Scientist: The target is a bacterial PaaI family thioesterase.
Target sequence: MAEEKNDMEENSTEIKINVEACPTINTEICGNITETDENKANLQLKITSELISDSEGLAHNGFIYSAGAYVAQVAINKKNTCVIGSRTSFFAPAKIGDIISFEATAKFDNSKKREVLVKAYIREVCVFEGIFYVLVTDEHILKMQKSELAKYQSKKQE
Starting binder: REITLRIFQIRYKGHNFKVFVPLPPGGPVSEDDRMFTSSADANLSDEEYEAAEEAILARVRERLAQ

Modelled complex:
Amino acid sequence: MAEEKNDMEENSTEIKINVEACPTINTEICGNITETDENKANLQLKITSELISDSEGLAHNGFIYSAGAYVAQVAINKKNTCVIGSRTSFFAPAKIGDIISFEATAKFDNSKKREVLVKAYIREVCVFEGIFYVLVTDEHILKMQKSELAKYQSKKQE
Amino acid sequence: REITLRIFQIRYKGHNFKVFVPLPPGGPVSEDDRMFTSSADANLSDEEYEAAEEAILARVRERLAQ
């Protein structure tokens, strides 16, 4: 049956986004960036059969974490970034077929260790929240000496 | 890397949908695995979403062919 004019209303826009962080990341596993702005990024992750952990189709939370880490780095959006810590909570399960929308907001900070708040939603239900600590370095982290990296680590309670 | 997205905002059967289409510069339009939809409507069931998705993606493919 042909669809009539008033059954479907549509418009479209084109935008260009520049994603510098994680240039070779596997977006089928880690999600697709849908927006970037100063200290902000959005991402969508579809739970495919590659991302489930059992026969009931339960999404493995490690992949949700991975998408959170990725979008947190894109909120900073620099090539030389690395997540060095996080605090996360998973509030509800996701399943095969779900589309999870991630929103990342980086706190303004001139330091090399940045905090990024990430919230993720299935429709309007928050299923994940995390604070990610993203290190920004002048050179690729694998080229840095281990002693240089120690100065950026979070202090732990004694 | 630069990504061009064409974003369709679609109102269909009482619900709002977005379709994100990554577009390579000057190349053919990506379909299937690179198009994805979302809805912010909390009252949309999975069955209603699946039933609507085929029609929505078909309209998007039609627009991309123009």
Everything said here about binding, structures and outcomes alike, comes from computer predictions; none of it has been measured at the bench.
The first design carries two replacements in the binder's first strand, R6Y and I7S. In the starting design, R6 hydrogen-bonds to the target's S12 and lies against E14, while I7 pairs backbone to backbone with T13 and rests on I15. What happens?

Colleague: It scores level with the starting design, which stays the incumbent. Y6 keeps E14 but gives up the hydrogen bond to S12. S7 holds both of I7's contacts, and the surviving backbone pairing may be why so large a change in side chain costs so little.

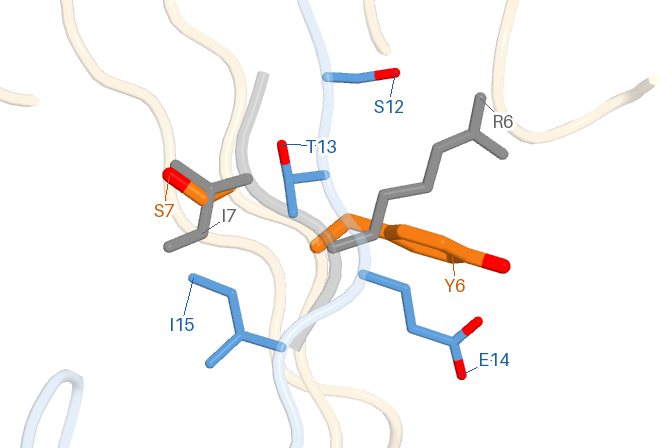
Close-up of R6Y and I7S beside the target's S12, T13, E14 and I15, with the old side chains in gray, the new ones in orange and the target's residues in blue. Dashes in these pictures mark polar contacts in a single prediction; some don't hold up in repeat predictions, and the text doesn't count them.

Scientist: Next, R6H with D46G. R6 has the contacts you just described, and D46, on the binder's first helix, forms a salt bridge with the target's R123.

Colleague: This design scores below the incumbent. The model gives no pose reliable enough to read contacts from, so the reason is open. Glycine has no side chain and cannot keep the salt bridge, which probably hurts, but R6H may contribute too.

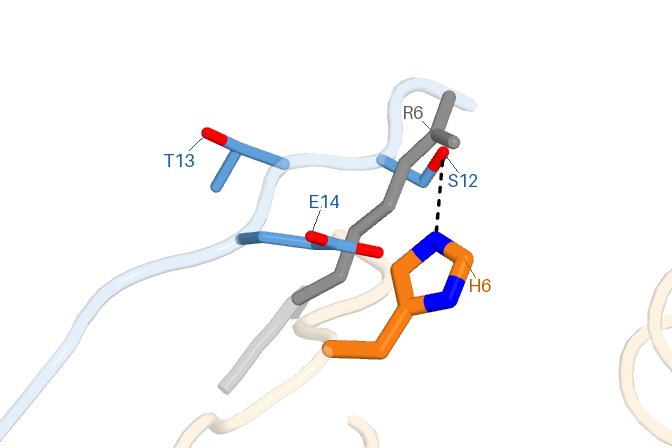
Close-up of R6H near the target's S12, T13 and E14.

Scientist: Now D33Q and M35Y. D33 is in a loop and M35 in the third strand, and neither has a steady contact with the target.

Colleague: Predicted binding is stronger, and this design becomes the incumbent. Q33 and Y35 both hydrogen-bond to the target's N32, and Y35 also spreads over N32, Q44, L45 and K46. The neighbouring F36 loses its packing in exchange. Tyrosine probably helps by offering both an aromatic ring and a polar group, though the two replacements are not separated.

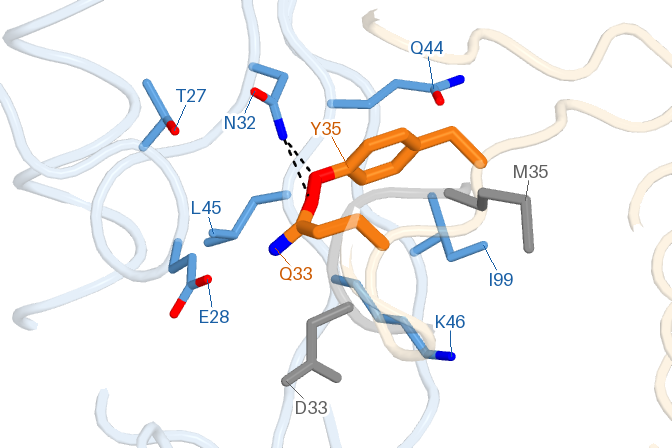
Close-up of D33Q and M35Y with the target's T27, E28, N32, Q44, L45, K46 and I99.

Scientist: On that new incumbent, I7R comes with A40E. I7 still pairs with T13 and rests on I15; A40, in a loop, only grazes E124.

Colleague: No real difference in score, so the incumbent stays. R7 keeps the backbone pairing and lays its side chain on I15, while E40 grazes E124 just as alanine did. As with serine at position 7, the backbone seems to matter more here than the side chain.

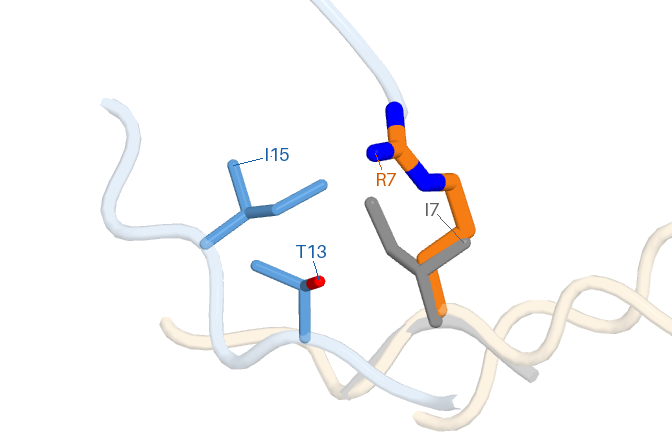
Close-up of I7R with the target's T13 and I15.

Scientist: What about F8W plus D46I? F8, in the first strand, packs against the target's S12, and D46 has its salt bridge with R123.

Colleague: Predicted binding is weaker, and the incumbent is kept. Again the pose is too uncertain to show contacts. Isoleucine carries no charge to pair with R123, a likely part of the loss, but the bulkier tryptophan cannot be cleared.

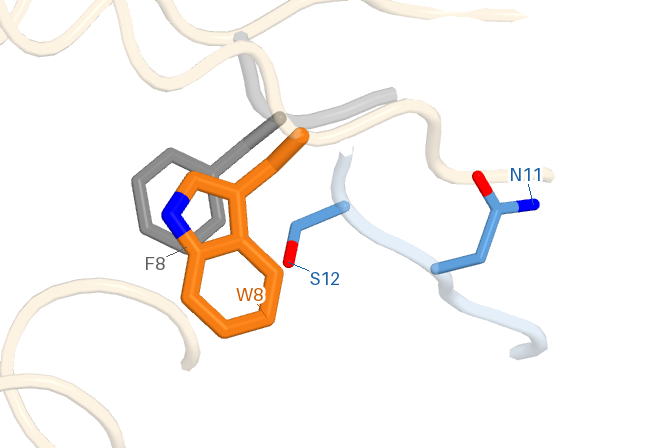
Close-up of F8W near the target's N11 and S12.

Scientist: Then Y35F and T37Q, both in the third strand. Y35 hydrogen-bonds to N32 and covers N32, Q44, L45 and K46; T37 lightly touches Q44 and S101.

Colleague: It matches the incumbent without passing it, so nothing carries forward. That is a little surprising, because F35 keeps only a light touch on Q44, and Q37 just reaches R123. The binder's L44 does gain a backbone hydrogen bond to R123, which may offset some of the loss.

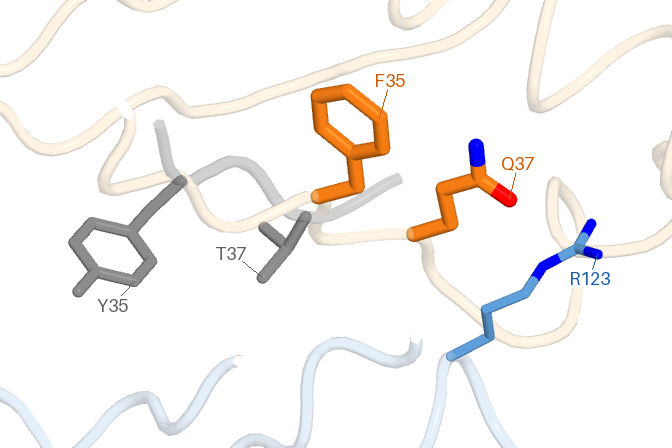
Close-up of Y35F and T37Q with the target's R123.

Scientist: Two loop replacements follow, S30N and R34I. S30 has no steady contact, and R34 brushes the target's K46 and I99.

Colleague: This one scores far above the incumbent and replaces it. N30 now hydrogen-bonds to the target's E28, I34 still brushes I99, and nearby D32 packs on T48 while Y35 reaches I99. The new polar contact from N30 is a plausible source of the gain, but R34I could matter as much.

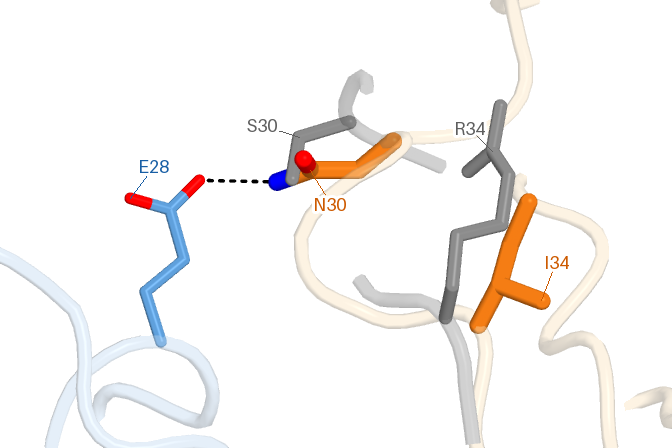
Close-up of S30N and R34I with the target's E28.

Scientist: From there, D41L with R63I. D41 is a loop residue grazing E124; R63, on the helix, packs on the target's E10 and forms a salt bridge with it.

Colleague: The design falls far below the incumbent, which stays. I63 still rests on E10 but has no charge to pair with it, and that is the likeliest cause. L41 touches E124 as faintly as D41 did. Some contacts elsewhere slip as well, including D32 on T48.

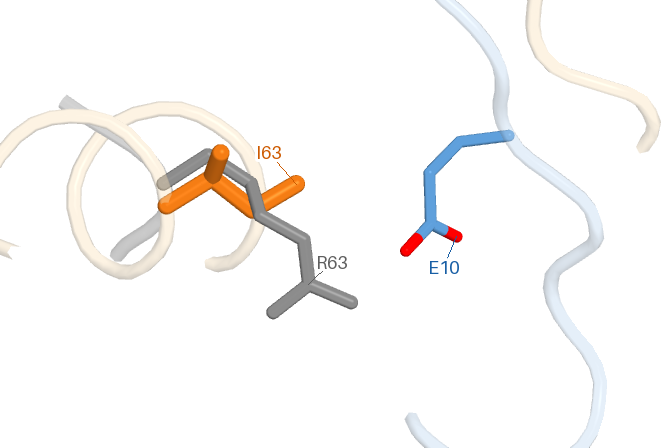
Close-up of R63I with the target's E10.

Scientist: And S39R with A42K? S39 barely meets E124, and A42 has no steady contact.

Colleague: The score hardly moves, and the incumbent holds its place. Neither new side chain settles on the target. Both positions appear to sit at the margin, where even an added positive charge finds no firm partner.

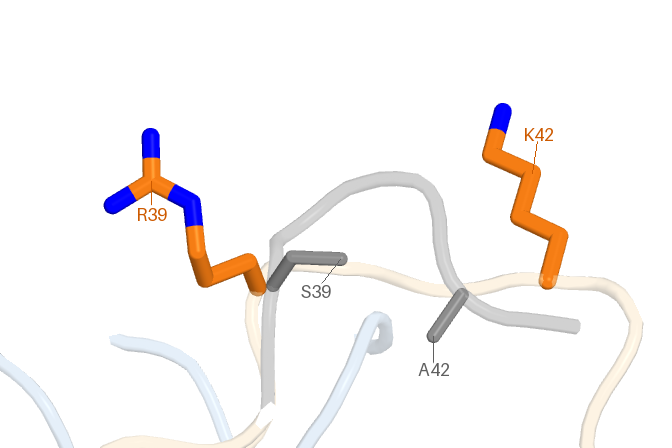
Close-up of S39R and A42K, with no target residue close enough to be drawn.

Scientist: Back to the first strand, with E2W and L5Y. E2 packs on the target's K16 and forms a salt bridge with it. L5 pairs through its backbone with I15 and packs on I15 and T34.

Colleague: Predicted binding is weaker, so the incumbent remains. There are new contacts: W2 covers K16, I17 and N18, and Y5 packs on I17, I33 and T34 and hydrogen-bonds to the backbone of I33. Still, W2 cannot replace the charge pairing with K16, which may outweigh them. N30 also loses its hydrogen bond to E28.

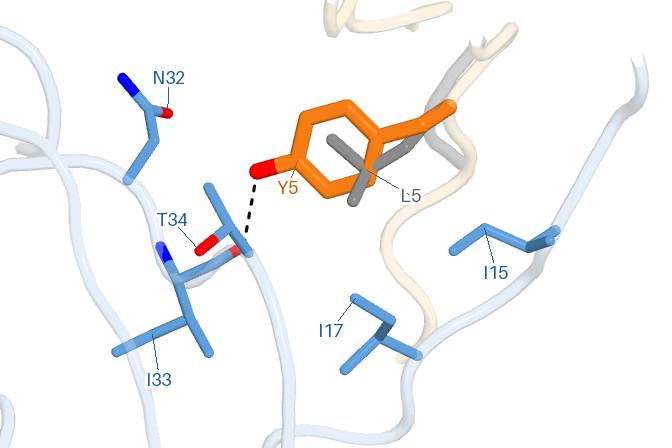
Close-up of L5Y among the target's I15, I17, N32, I33 and T34.

Scientist: L5 changes again in the next design, L5H, together with S39K. The old contacts are the same: I15 and T34 for L5, a faint touch on E124 for S39.

Colleague: It scores far below the incumbent, which is unchanged. H5 keeps the backbone pairing with I15 and hydrogen-bonds to the backbone of I33, but loses leucine's packing. K39 even gains a salt bridge with the target's E103. My inference is that this spot prefers a greasy side chain to a more polar one, which would fit tyrosine's result too.

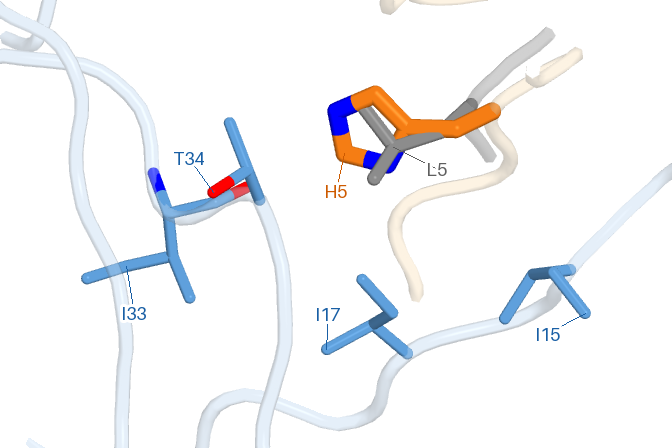
Close-up of L5H among the target's I15, I17, I33 and T34.

Scientist: Now A40R and R59E. A40 grazes E124, while the helix's R59 packs on M8 and E10 and forms a salt bridge with E10.

Colleague: Far weaker predicted binding, and the incumbent stands. No trustworthy pose comes out, so contacts can't be compared. R59E probably does much of the damage, since it sets a negative charge facing the negative E10.

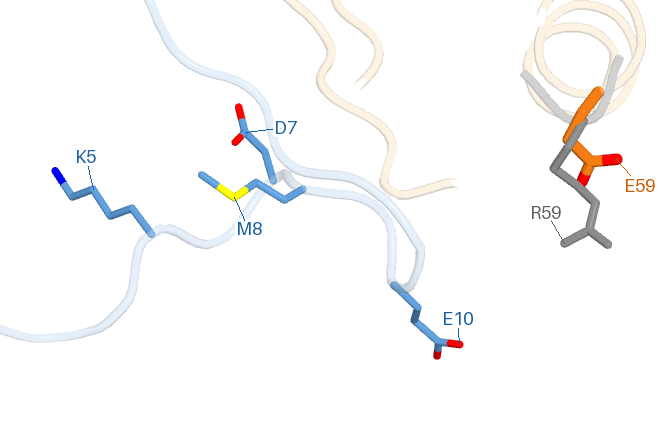
Close-up of R59E near the target's K5, D7, M8 and E10.

Scientist: Y35 comes up again, as Y35N, with D32E. In the incumbent Y35 hydrogen-bonds to N32 and packs on N32, Q44, L45, K46 and I99; D32 packs on T48.

Colleague: That design scores below the incumbent, so neither replacement is kept. N35 holds on to Q44 alone, and E32 only skims K46 and T48. Asparagine has no aromatic ring, which phenylalanine did have when it held level at this position, so the ring may be what counts.

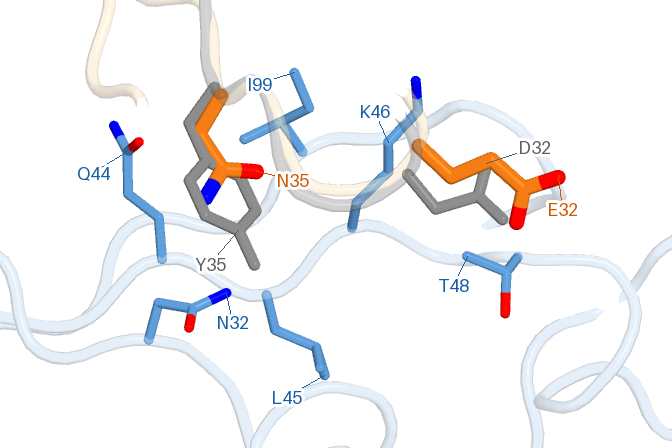
Close-up of D32E and Y35N with the target's N32, Q44, L45, K46, T48 and I99.

Scientist: F20L and D32L next. F20, in the second strand, packs on T34, and D32 on T48.

Colleague: The drop is large, and the incumbent is kept. L20 still packs on T34, but L32 has no steady contact, and the hydrogen bonds from N30 and Q33 disappear. Losing the negative charge of D32 close to the target's K46 is one likely cause; F20L may add to it.

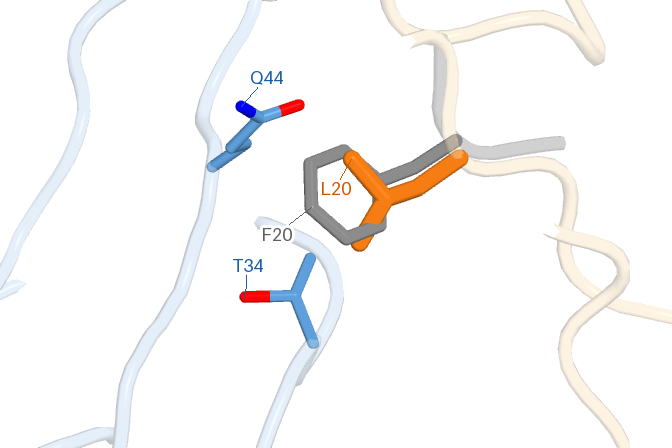
Close-up of F20L with the target's T34 and Q44.

Scientist: R6H returns, this time with D46K. R6 bonds to S12 and lies on E14; D46 pairs with R123.

Colleague: Again it lands far below the incumbent, which does not change. This time the pose is readable: H6 keeps the S12 hydrogen bond and packs on S12 and E14, whereas K46 barely touches R123. Two positive charges facing each other would explain that, and suspicion leans toward position 46, though no design tests it alone.

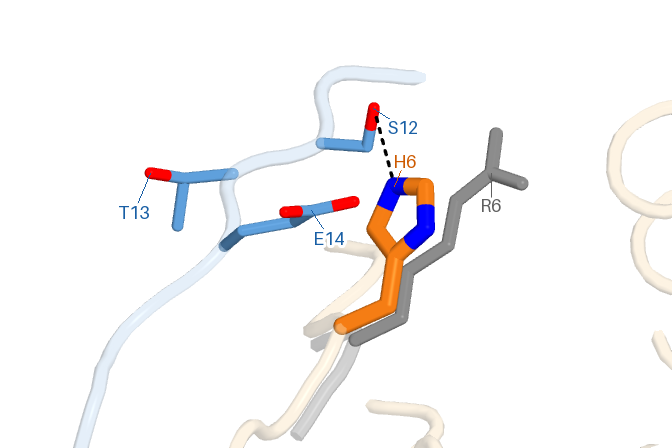
Close-up of R6H with the target's S12, T13 and E14.

Scientist: Then P28E, in a loop, with I56V on the helix. P28 has no steady contact, and I56 packs on the target's M8.

Colleague: Predicted binding is stronger, and this design is the new incumbent. Its own new side chains don't explain why: E28 touches nothing steadily, and V56 meets M8 more lightly than isoleucine did. Elsewhere, D32 gains a salt bridge with K46 and T4 a hydrogen bond to K16, which may account for some of it.

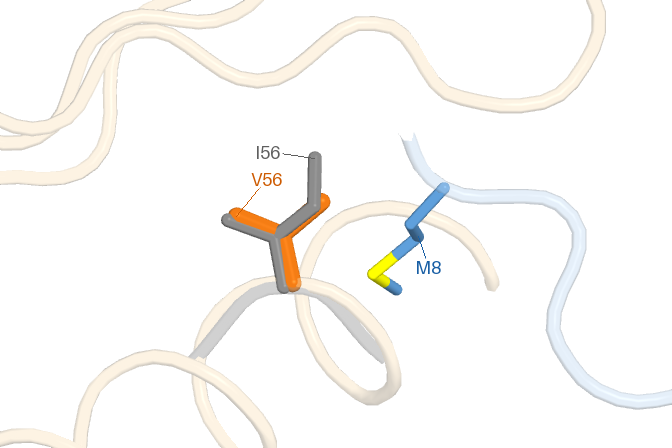
Close-up of I56V with the target's M8.

Scientist: And F8L with L23R? F8 packs on S12, and L23, in a loop, packs on E14.

Colleague: It scores far below the incumbent, which stays. There is no dependable pose to examine. Leucine is smaller than phenylalanine and has no ring, while tryptophan is larger, so phenylalanine may simply be the better size here. L23R could be responsible as well.

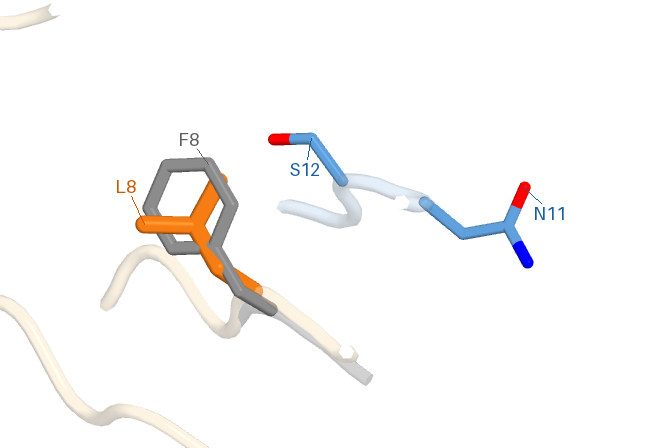
Close-up of F8L near the target's N11 and S12.

Scientist: So which design is best overall?

Colleague: The one with P28E and I56V, built on D33Q, M35Y, S30N and R34I. It scores far above the starting design.
Final binder: REITLRIFQIRYKGHNFKVFVPLPPGGEVNEDQIYFTSSADANLSDEEYEAAEEAVLARVRERLAQ

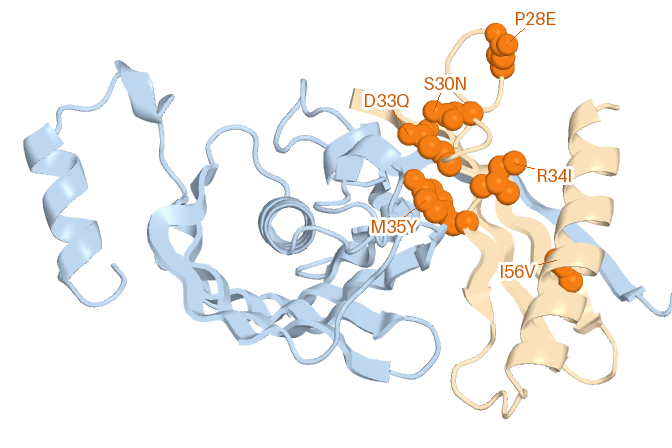
The whole final complex, with the target in pale blue, the binder in pale orange and the side chains that differ from the start as orange spheres.

Scientist: What does this target want from a binder, then?

Colleague: The predictions favor a first strand that pairs along the target's edge from E9 to V19. There, position 5 wants a greasy leucine, position 8 seems to want phenylalanine, and position 7 tolerates serine or arginine while its backbone pairing lasts.

Charge comes next. The helix should offer positive side chains at 59 and 63 to the target's E10, and a negative one at 46 to R123. Negative residues at 2 and 32 suit K16 and K46. Designs that remove or reverse these charges all score lower, though always with a second replacement present.

On the third strand, an aromatic residue at 35 looks best, with tyrosine making the most contacts. In the loop before it, N30 and Q33 add polar contacts, but each arrived with a partner, so their separate worth is unknown.

What to avoid is a polar side chain at 5, like charges facing E10 or R123, and the loss of the ring at 35. Positions 39, 40 and 42 look like poor places to seek gains, since new side chains there bring no clear benefit.